# Nanobody substitutions against a bacteriocin immunity protein

The nanobody covers a helical face of a Lacticaseibacillus bacteriocin immunity protein, along with the adjoining C-terminal tail. All structures and binding effects described here are computed, and none is measured.

Target: MKRKESVLSQLPALIADPTTTGPELEILKHAEERRQKGNNEEGIAYEIRTGLQPLAIGQKLSPKVVDFLTQVASQYLGMGNRGNIIF

Starting nanobody: EVQLVESGGGLVQPGGSLRLSCAASGFIFILFFMSWVRQAPGKGLEWVATIATKGDETDYVDSVQGRFTISRDNAKKSLYLQMNSLRAEDTAVYYCARHNFGGPPYSGRFDKRGQGTLVTVSS

In silico complex, binder last:
């Protein structure tokens, strides 16, 4: 059925990548520590996106982290409930 | 400045087709789930369809399932709605909407929409 590896398995490579910035590393390293402890991956994904949100809004994310966040959203946020749509 | 600009609306007969487009600018498009929502004359907003960041998952309100197709082109920062087998009850202003960046629970909340494009389905 599904053979997809966790997107979070990319964390060590992102942390080691020279293009990843200090503000990004702060969030990613904490997430990797939680992953190594076996913490819930859905919760880790939420922490990553929430923590990097200021950089996303400010358009200050490195390209590899943008691609990573896109995958995190696709794998963990899902379509959710169809609840009432509010602006 | 974040902008979403819808186009492609118009007058069409029942059973006809239209393709709506939405041009996005001012934000990193590929990070956001996107939706179409609509508002019929004198009615509230109704969710129509949602597409995931990579386009690999979609969902539709039951009344349009099988007739409408949501798609996105991340390279062009564009969102689309192909509408087939149109019915009078599909008459509405259609809005392109950006979901909140992230935060559980996922509720389908939106933080930006465009000006809308009018679709009128009339015999």
């Amino acid at each position: 059925m599904k053979r997809k590896e966790s997107v979070l398995s990319q964390l060590p490579a992102l942390i080691a990548d020279p293009t990843t910035t200090g503000p990004e590393l702060e969030i990613l390293k904490h997430a990797e520590e939680r992953r190594q402890k076996g913490n819930n991956e859905e919760g880790i994904a939420y922490e990553i996106r929430t923590g990097l949100q200021p950089l996303a809004i400010g358009q200050k994310l490195s390209p590899k982290v943008v691609d990573f966040l896109t995958q995190v959203a696709s794998q963990y946020l899902g379509m959710g409930n169809r609840g009432n749509i509010i602006f | 400045e974040v902008q979403l600009v819808e186009s492609g609306g118009g007058l069409v007969q029942p059973g006809g087709s239209l393709r709506l487009s939405c041009a996005a600018s001012g934000f990193i498009f590929i990070l956001f789930f996107m939706s179409w929502v609509r508002q019929a004359p004198g009615k509230g907003l109704e969710w129509v369809a949602t597409i995931a960041t990579k386009g690999d998952e979609t969902d539709y309100v039951d009344s349009v399932q099988g007739r409408f197709t949501i798609s996105r082109d991340n390279a062009k920062k564009s969102l689309y709605l192909q509408m087939n087998s149109l019915r009078a009850e599909d008459t509405a202003v259609y809005y392109c909407a950006r979901h909140n960046f992230g935060g559980p629970p996922y509720s389908g909340r939106f933080d930006k929409r465009g000006q809308g494009t009018l679709v009128t389905v009339s015999s």

Numbering is sequential along each chain, without an antibody scheme. Residues belong to the nanobody unless marked as the target's. Each trial modifies the template, meaning the best design so far, and is compared with it.

## Trial 1

Q: Framework-adjacent A97 in CDR3 rests against target F87, which K112, also in CDR3, only grazes. What does A97W+K112L do?

A: Predicted affinity decreases, and the template stays. No reliable binding arrangement emerges. Tryptophan may crowd target F87, but neither substitution is tested alone.

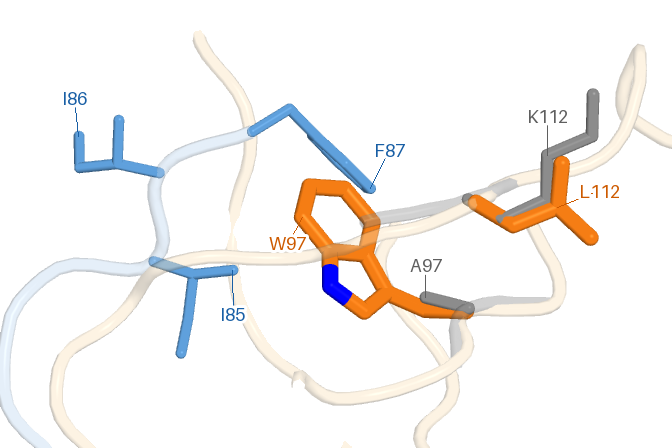
A97W+K112L is overlaid on the earlier pose near target I85, I86 and F87, with old side chains gray, new ones orange and target residues blue. Here and below, any dashes link polar atoms that lie close in one sampled model; only those that persist from model to model count as bonds in the text.

## Trial 2

Q: In CDR1, L31 touches target V66 and L69, and its backbone hydrogen-bonds to target R49. In CDR2, D56 hydrogen-bonds to target S74. How does L31I+D56H fare?

A: The pair is predicted to weaken binding and is dropped. Its placement is uncertain, so either altered branching or a disturbed hydrogen bond could be responsible.

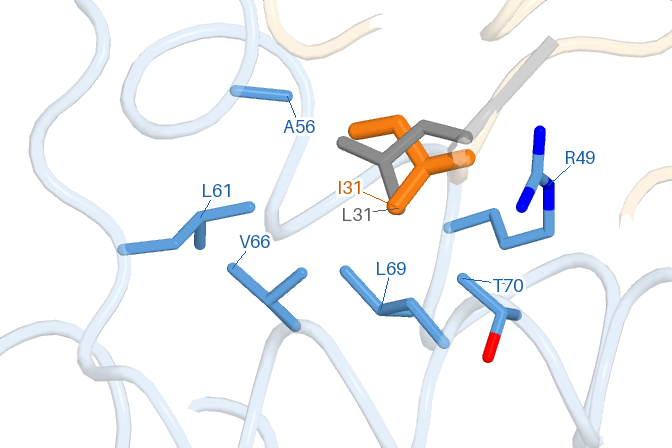
L31I is shown with target R49, V66 and L69.

## Trial 3

Q: G108 in CDR3 makes no consistent target contact. What follows from G108Y?

A: Predicted affinity is about the same, so glycine stays. Y108 lies against target G80, N81 and R82 and hydrogen-bonds to the backbone of target M79 and I86. These added contacts bring no evident benefit.

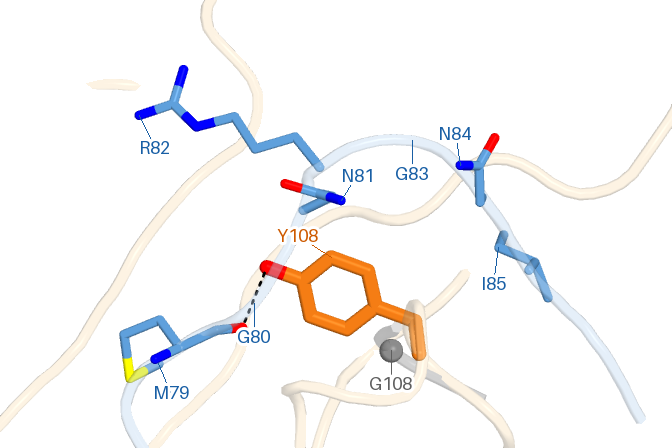
G108Y appears beside target M79 through I85.

## Trial 4

Q: K54 in CDR2 touches target T70 and S74. F101 in CDR3 lies against target R49, Q53 and A56, with a backbone hydrogen bond to the first. What does K54R+F101L do?

A: It gives a predicted loss and is set aside, with no dependable pose to inspect. Leucine may cover the helix less fully than the aromatic ring, though arginine could also be at fault.

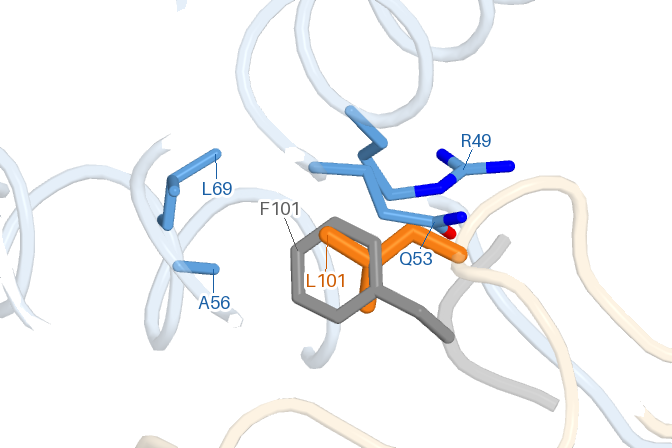
F101L is shown with target R49, Q53, A56 and L69.

## Trial 5

Q: E57 in CDR2 leans on target M79, while G108 lacks a steady partner. How does E57D+G108R fare?

A: The pair is predicted to improve binding and enters the template. D57 still touches target M79. R108 meets target N81 and R82, despite the latter's like charge, and pairs backbones with target I86, which R109 now touches. A better-held tail might help, but G108Y makes the same pairing without a gain, and neither substitution can be credited alone.

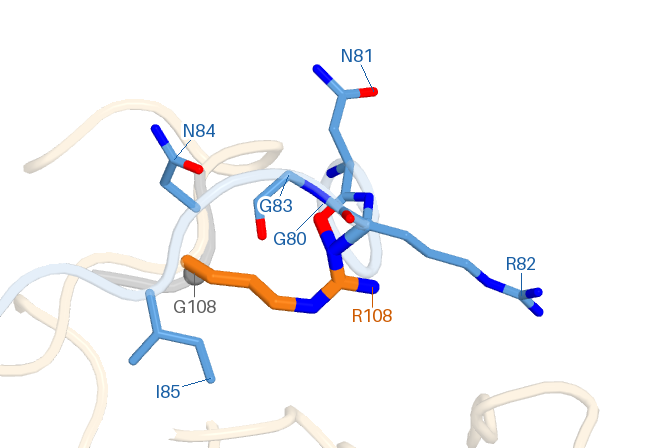
G108R appears beside target G80 through I85.

## Trial 6

Q: K54 now lies across target T70, Q71 and S74. What is the effect of K54L?

A: Predicted affinity increases, and L54 is carried forward. Leucine touches the same three residues, while F33 regains contact with target G78. This helical patch probably suits a compact nonpolar side chain, which covers it without the cost of stripping water from a charge.

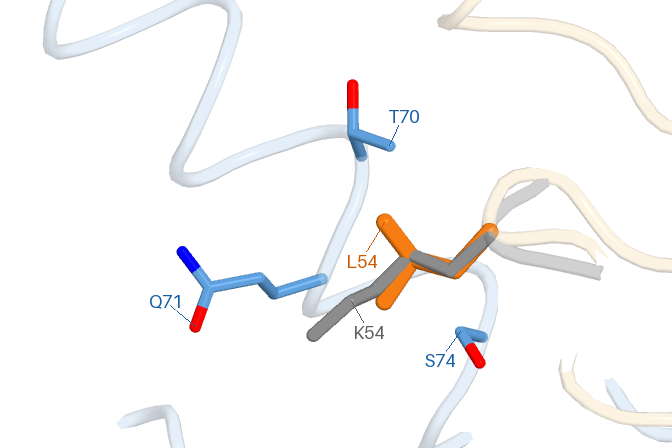
K54L is shown with target T70, Q71 and S74.

## Trial 7

Q: F33 in CDR1 nestles among target A73, L77, G78 and M79. What happens with F33E?

A: A large predicted loss leaves the template as it is. Glutamate forms a salt bridge with target R49 but gives up the ring's packing. The ion pair apparently cannot repay the loss of hydrophobic burial.

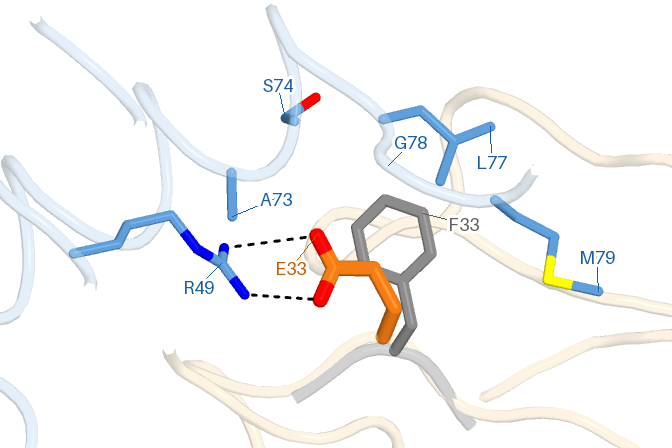
F33E is shown with target R49, A73, L77 and M79.

## Trial 8

Q: In CDR3, P104 brushes target L77 and G78, and R109 rests on target I86. What does P104G+R109Y do?

A: It is predicted to impair binding severely and is discarded. G104 grazes target Y46, Y109 still touches target I86, and R108 loses its hydrogen bond to target N81. Glycine may loosen the loop, or arginine may matter at 109, but these small contact changes do not explain so large an effect.

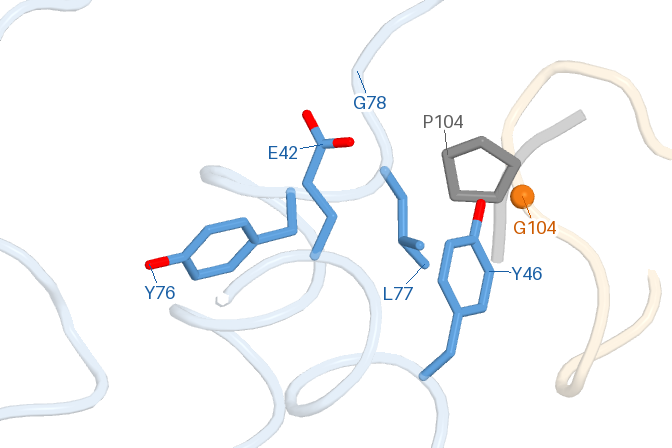
P104G appears with target Y46, L77 and G78.

## Trial 9

Q: L31 sits against target V66 and L69, its backbone bonded to target R49. How does L31F fare?

A: Predicted affinity decreases sharply, so leucine stays. The variant cannot be placed with confidence. A plausible inference is that this hydrophobic site is selective for shape and cannot accommodate a rigid ring.

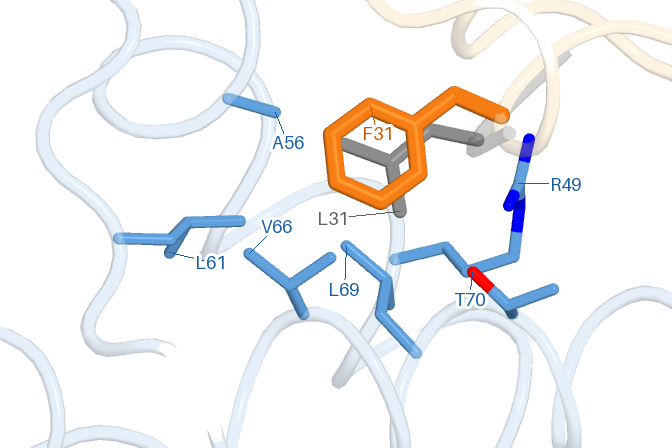
L31F is shown with target R49, V66 and L69.

## Trial 10

Q: L54 covers target T70, Q71 and S74. What follows from L54R?

A: It is predicted to weaken binding greatly and is rejected. Arginine keeps those neighbors and adds a salt bridge to target D67, but I30 loses its backbone hydrogen bond to target T70. As with lysine, a long, charged side chain seems less suitable here than leucine.

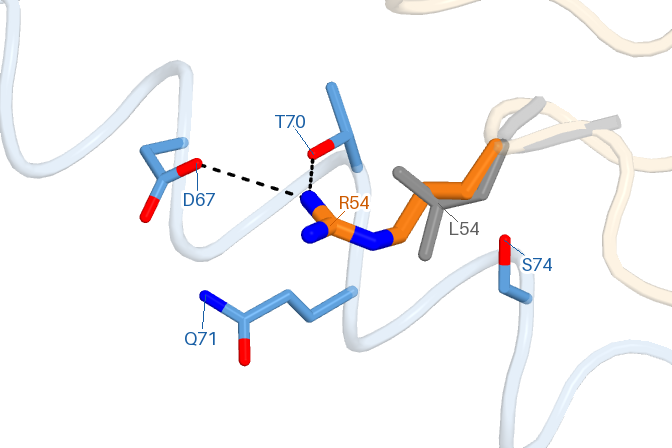
L54R appears with target D67, T70, Q71 and S74.

## Trial 11

Q: G26 in CDR1 hydrogen-bonds through its backbone to target Q59. What does G26L do?

A: Predicted binding is essentially unchanged, and the template keeps glycine. The bond persists, presumably because it needs no particular side chain. Elsewhere, Y106 gains hydrogen bonds to target E42 and N81 without apparent benefit.

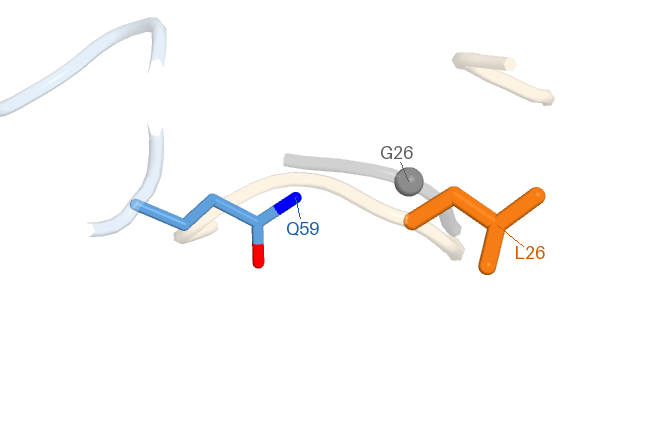
G26L is shown beside target Q59.

## Trial 12

Q: P104 makes only glancing contact with target L77 and G78. How does P104A fare?

A: Predicted affinity holds level, and proline remains. Alanine has no steady target contact, suggesting that the proline ring contributes little in this template.

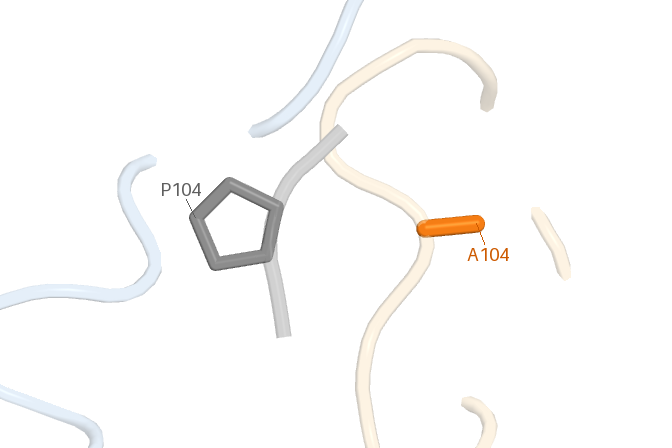
P104A is shown with the old binder overlaid on the new pose and no target residue near enough to draw.

## Trial 13

Q: P105 in CDR3 just reaches target G80. What happens with P105I?

A: The substitution is predicted to be neutral and is not kept. Isoleucine settles against target L77, but perhaps buries too little surface to matter.

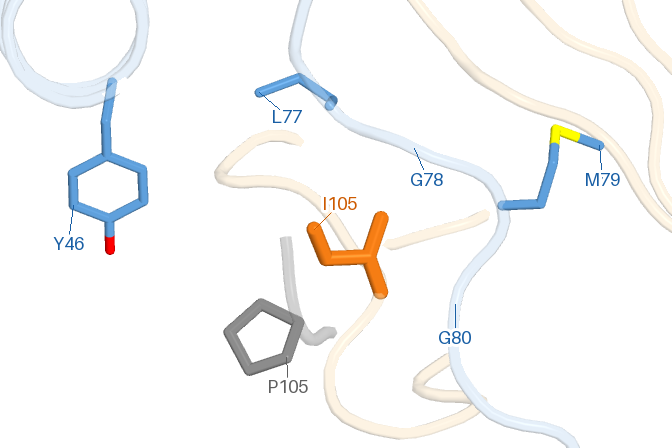
P105I appears with target Y46 and L77 through G80.

## Trial 14

Q: F33 contacts target A73, L77, G78 and M79. R108 lies against target R82 and bonds to the backbone of target M79, N81 and I86. What does F33E+R108Y do?

A: The predicted loss is large, and the template stands. E33 again trades packing for a salt bridge with target R49, while Y108 pairs backbones with target N84 and I86. F33E is the likely cause, since it gives a large loss alone.

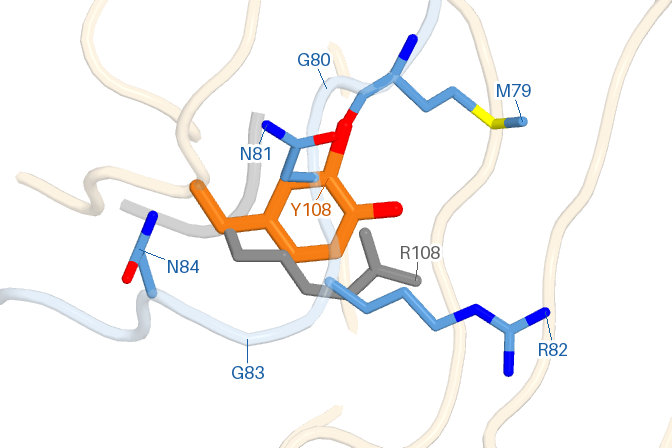
R108Y is shown beside target M79 through N84.

## Trial 15

Q: I30 in CDR1 touches target V66, and its backbone hydrogen-bonds to target T70. What is the effect of I30S?

A: Serine is predicted to strengthen binding and joins the template. It hydrogen-bonds to target T70, while T53 gains contacts with target T70 and S74. The small hydroxyl side chain may suit this polar spot and let CDR2 settle closer.

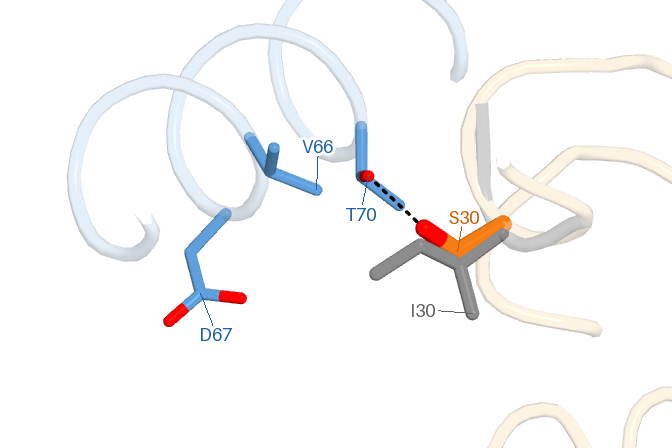
I30S appears with target V66, D67 and T70.

## Trial 16

Q: A52 in CDR2 scarcely reaches target S74 and M79. How does A52N fare?

A: It brings a predicted gain and is adopted. N52 hydrogen-bonds to target S74, L31 gains contact with target T70, and P104 meets target L77. The amide probably supplies a polar partner that alanine's methyl group cannot.

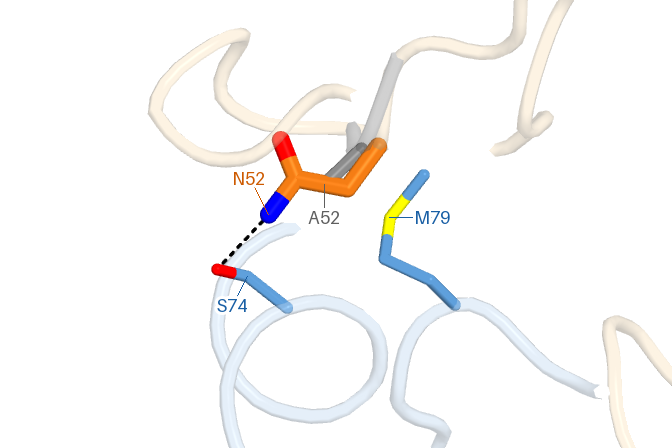
A52N is shown with target S74 and M79.

## Trial 17

Q: In this template, R108 contacts only target I86, backbone to backbone. What does R108Y do?

A: Predicted affinity is little changed, so arginine stays. Tyrosine preserves the pairing, touches target R82 and hydrogen-bonds to the backbone of target M79, while framework V37 and L45 lose contact with target I85. Side-chain identity seems to matter little here.

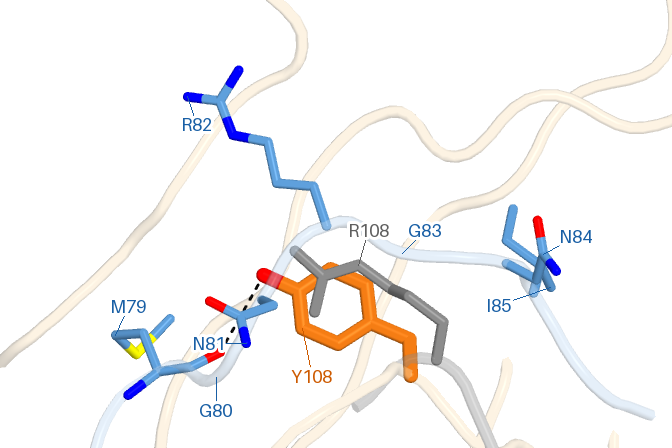
R108Y appears beside target M79 through I85.

## What the predictions favor

The best design carries I30S+A52N+K54L+E57D+G108R. It shows a large predicted gain over the start and a confidently modelled interface.

Final nanobody: EVQLVESGGGLVQPGGSLRLSCAASGFIFSLFFMSWVRQAPGKGLEWVATINTLGDDTDYVDSVQGRFTISRDNAKKSLYLQMNSLRAEDTAVYYCARHNFGGPPYSRRFDKRGQGTLVTVSS

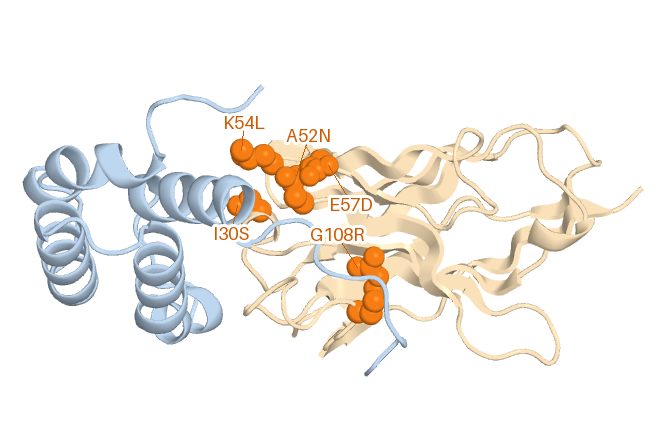
The final complex shows the target in pale blue, the binder in pale orange and the substituted side chains as orange spheres.

On the helical face, the predictions favor well-fitted hydrophobic side chains: L31 against target V66 and L69, F33 against target A73, L77 and M79, and L54 across target T70, Q71 and S74. Small polar residues complement them, with S30 bonding to target T70 and N52 to target S74. F101 covers target R49, Q53 and A56, though its contribution is not isolated.

Along the tail, the model pairs the backbones of R108 and F110 with target I86, sets hydrophobic framework residues against target I85 and F87, and places acidic D59 and D62 beside target R82. Most of these positions are untested.

The predictions argue against glutamate at 33, a long positive side chain at 54 and phenylalanine at 31, and less specifically against A97W+K112L, L31I+D56H and P104G+R109Y. Extra contacts from 105 or 108 offer little by themselves, and well-fitted nonpolar side chains are favored over new salt bridges.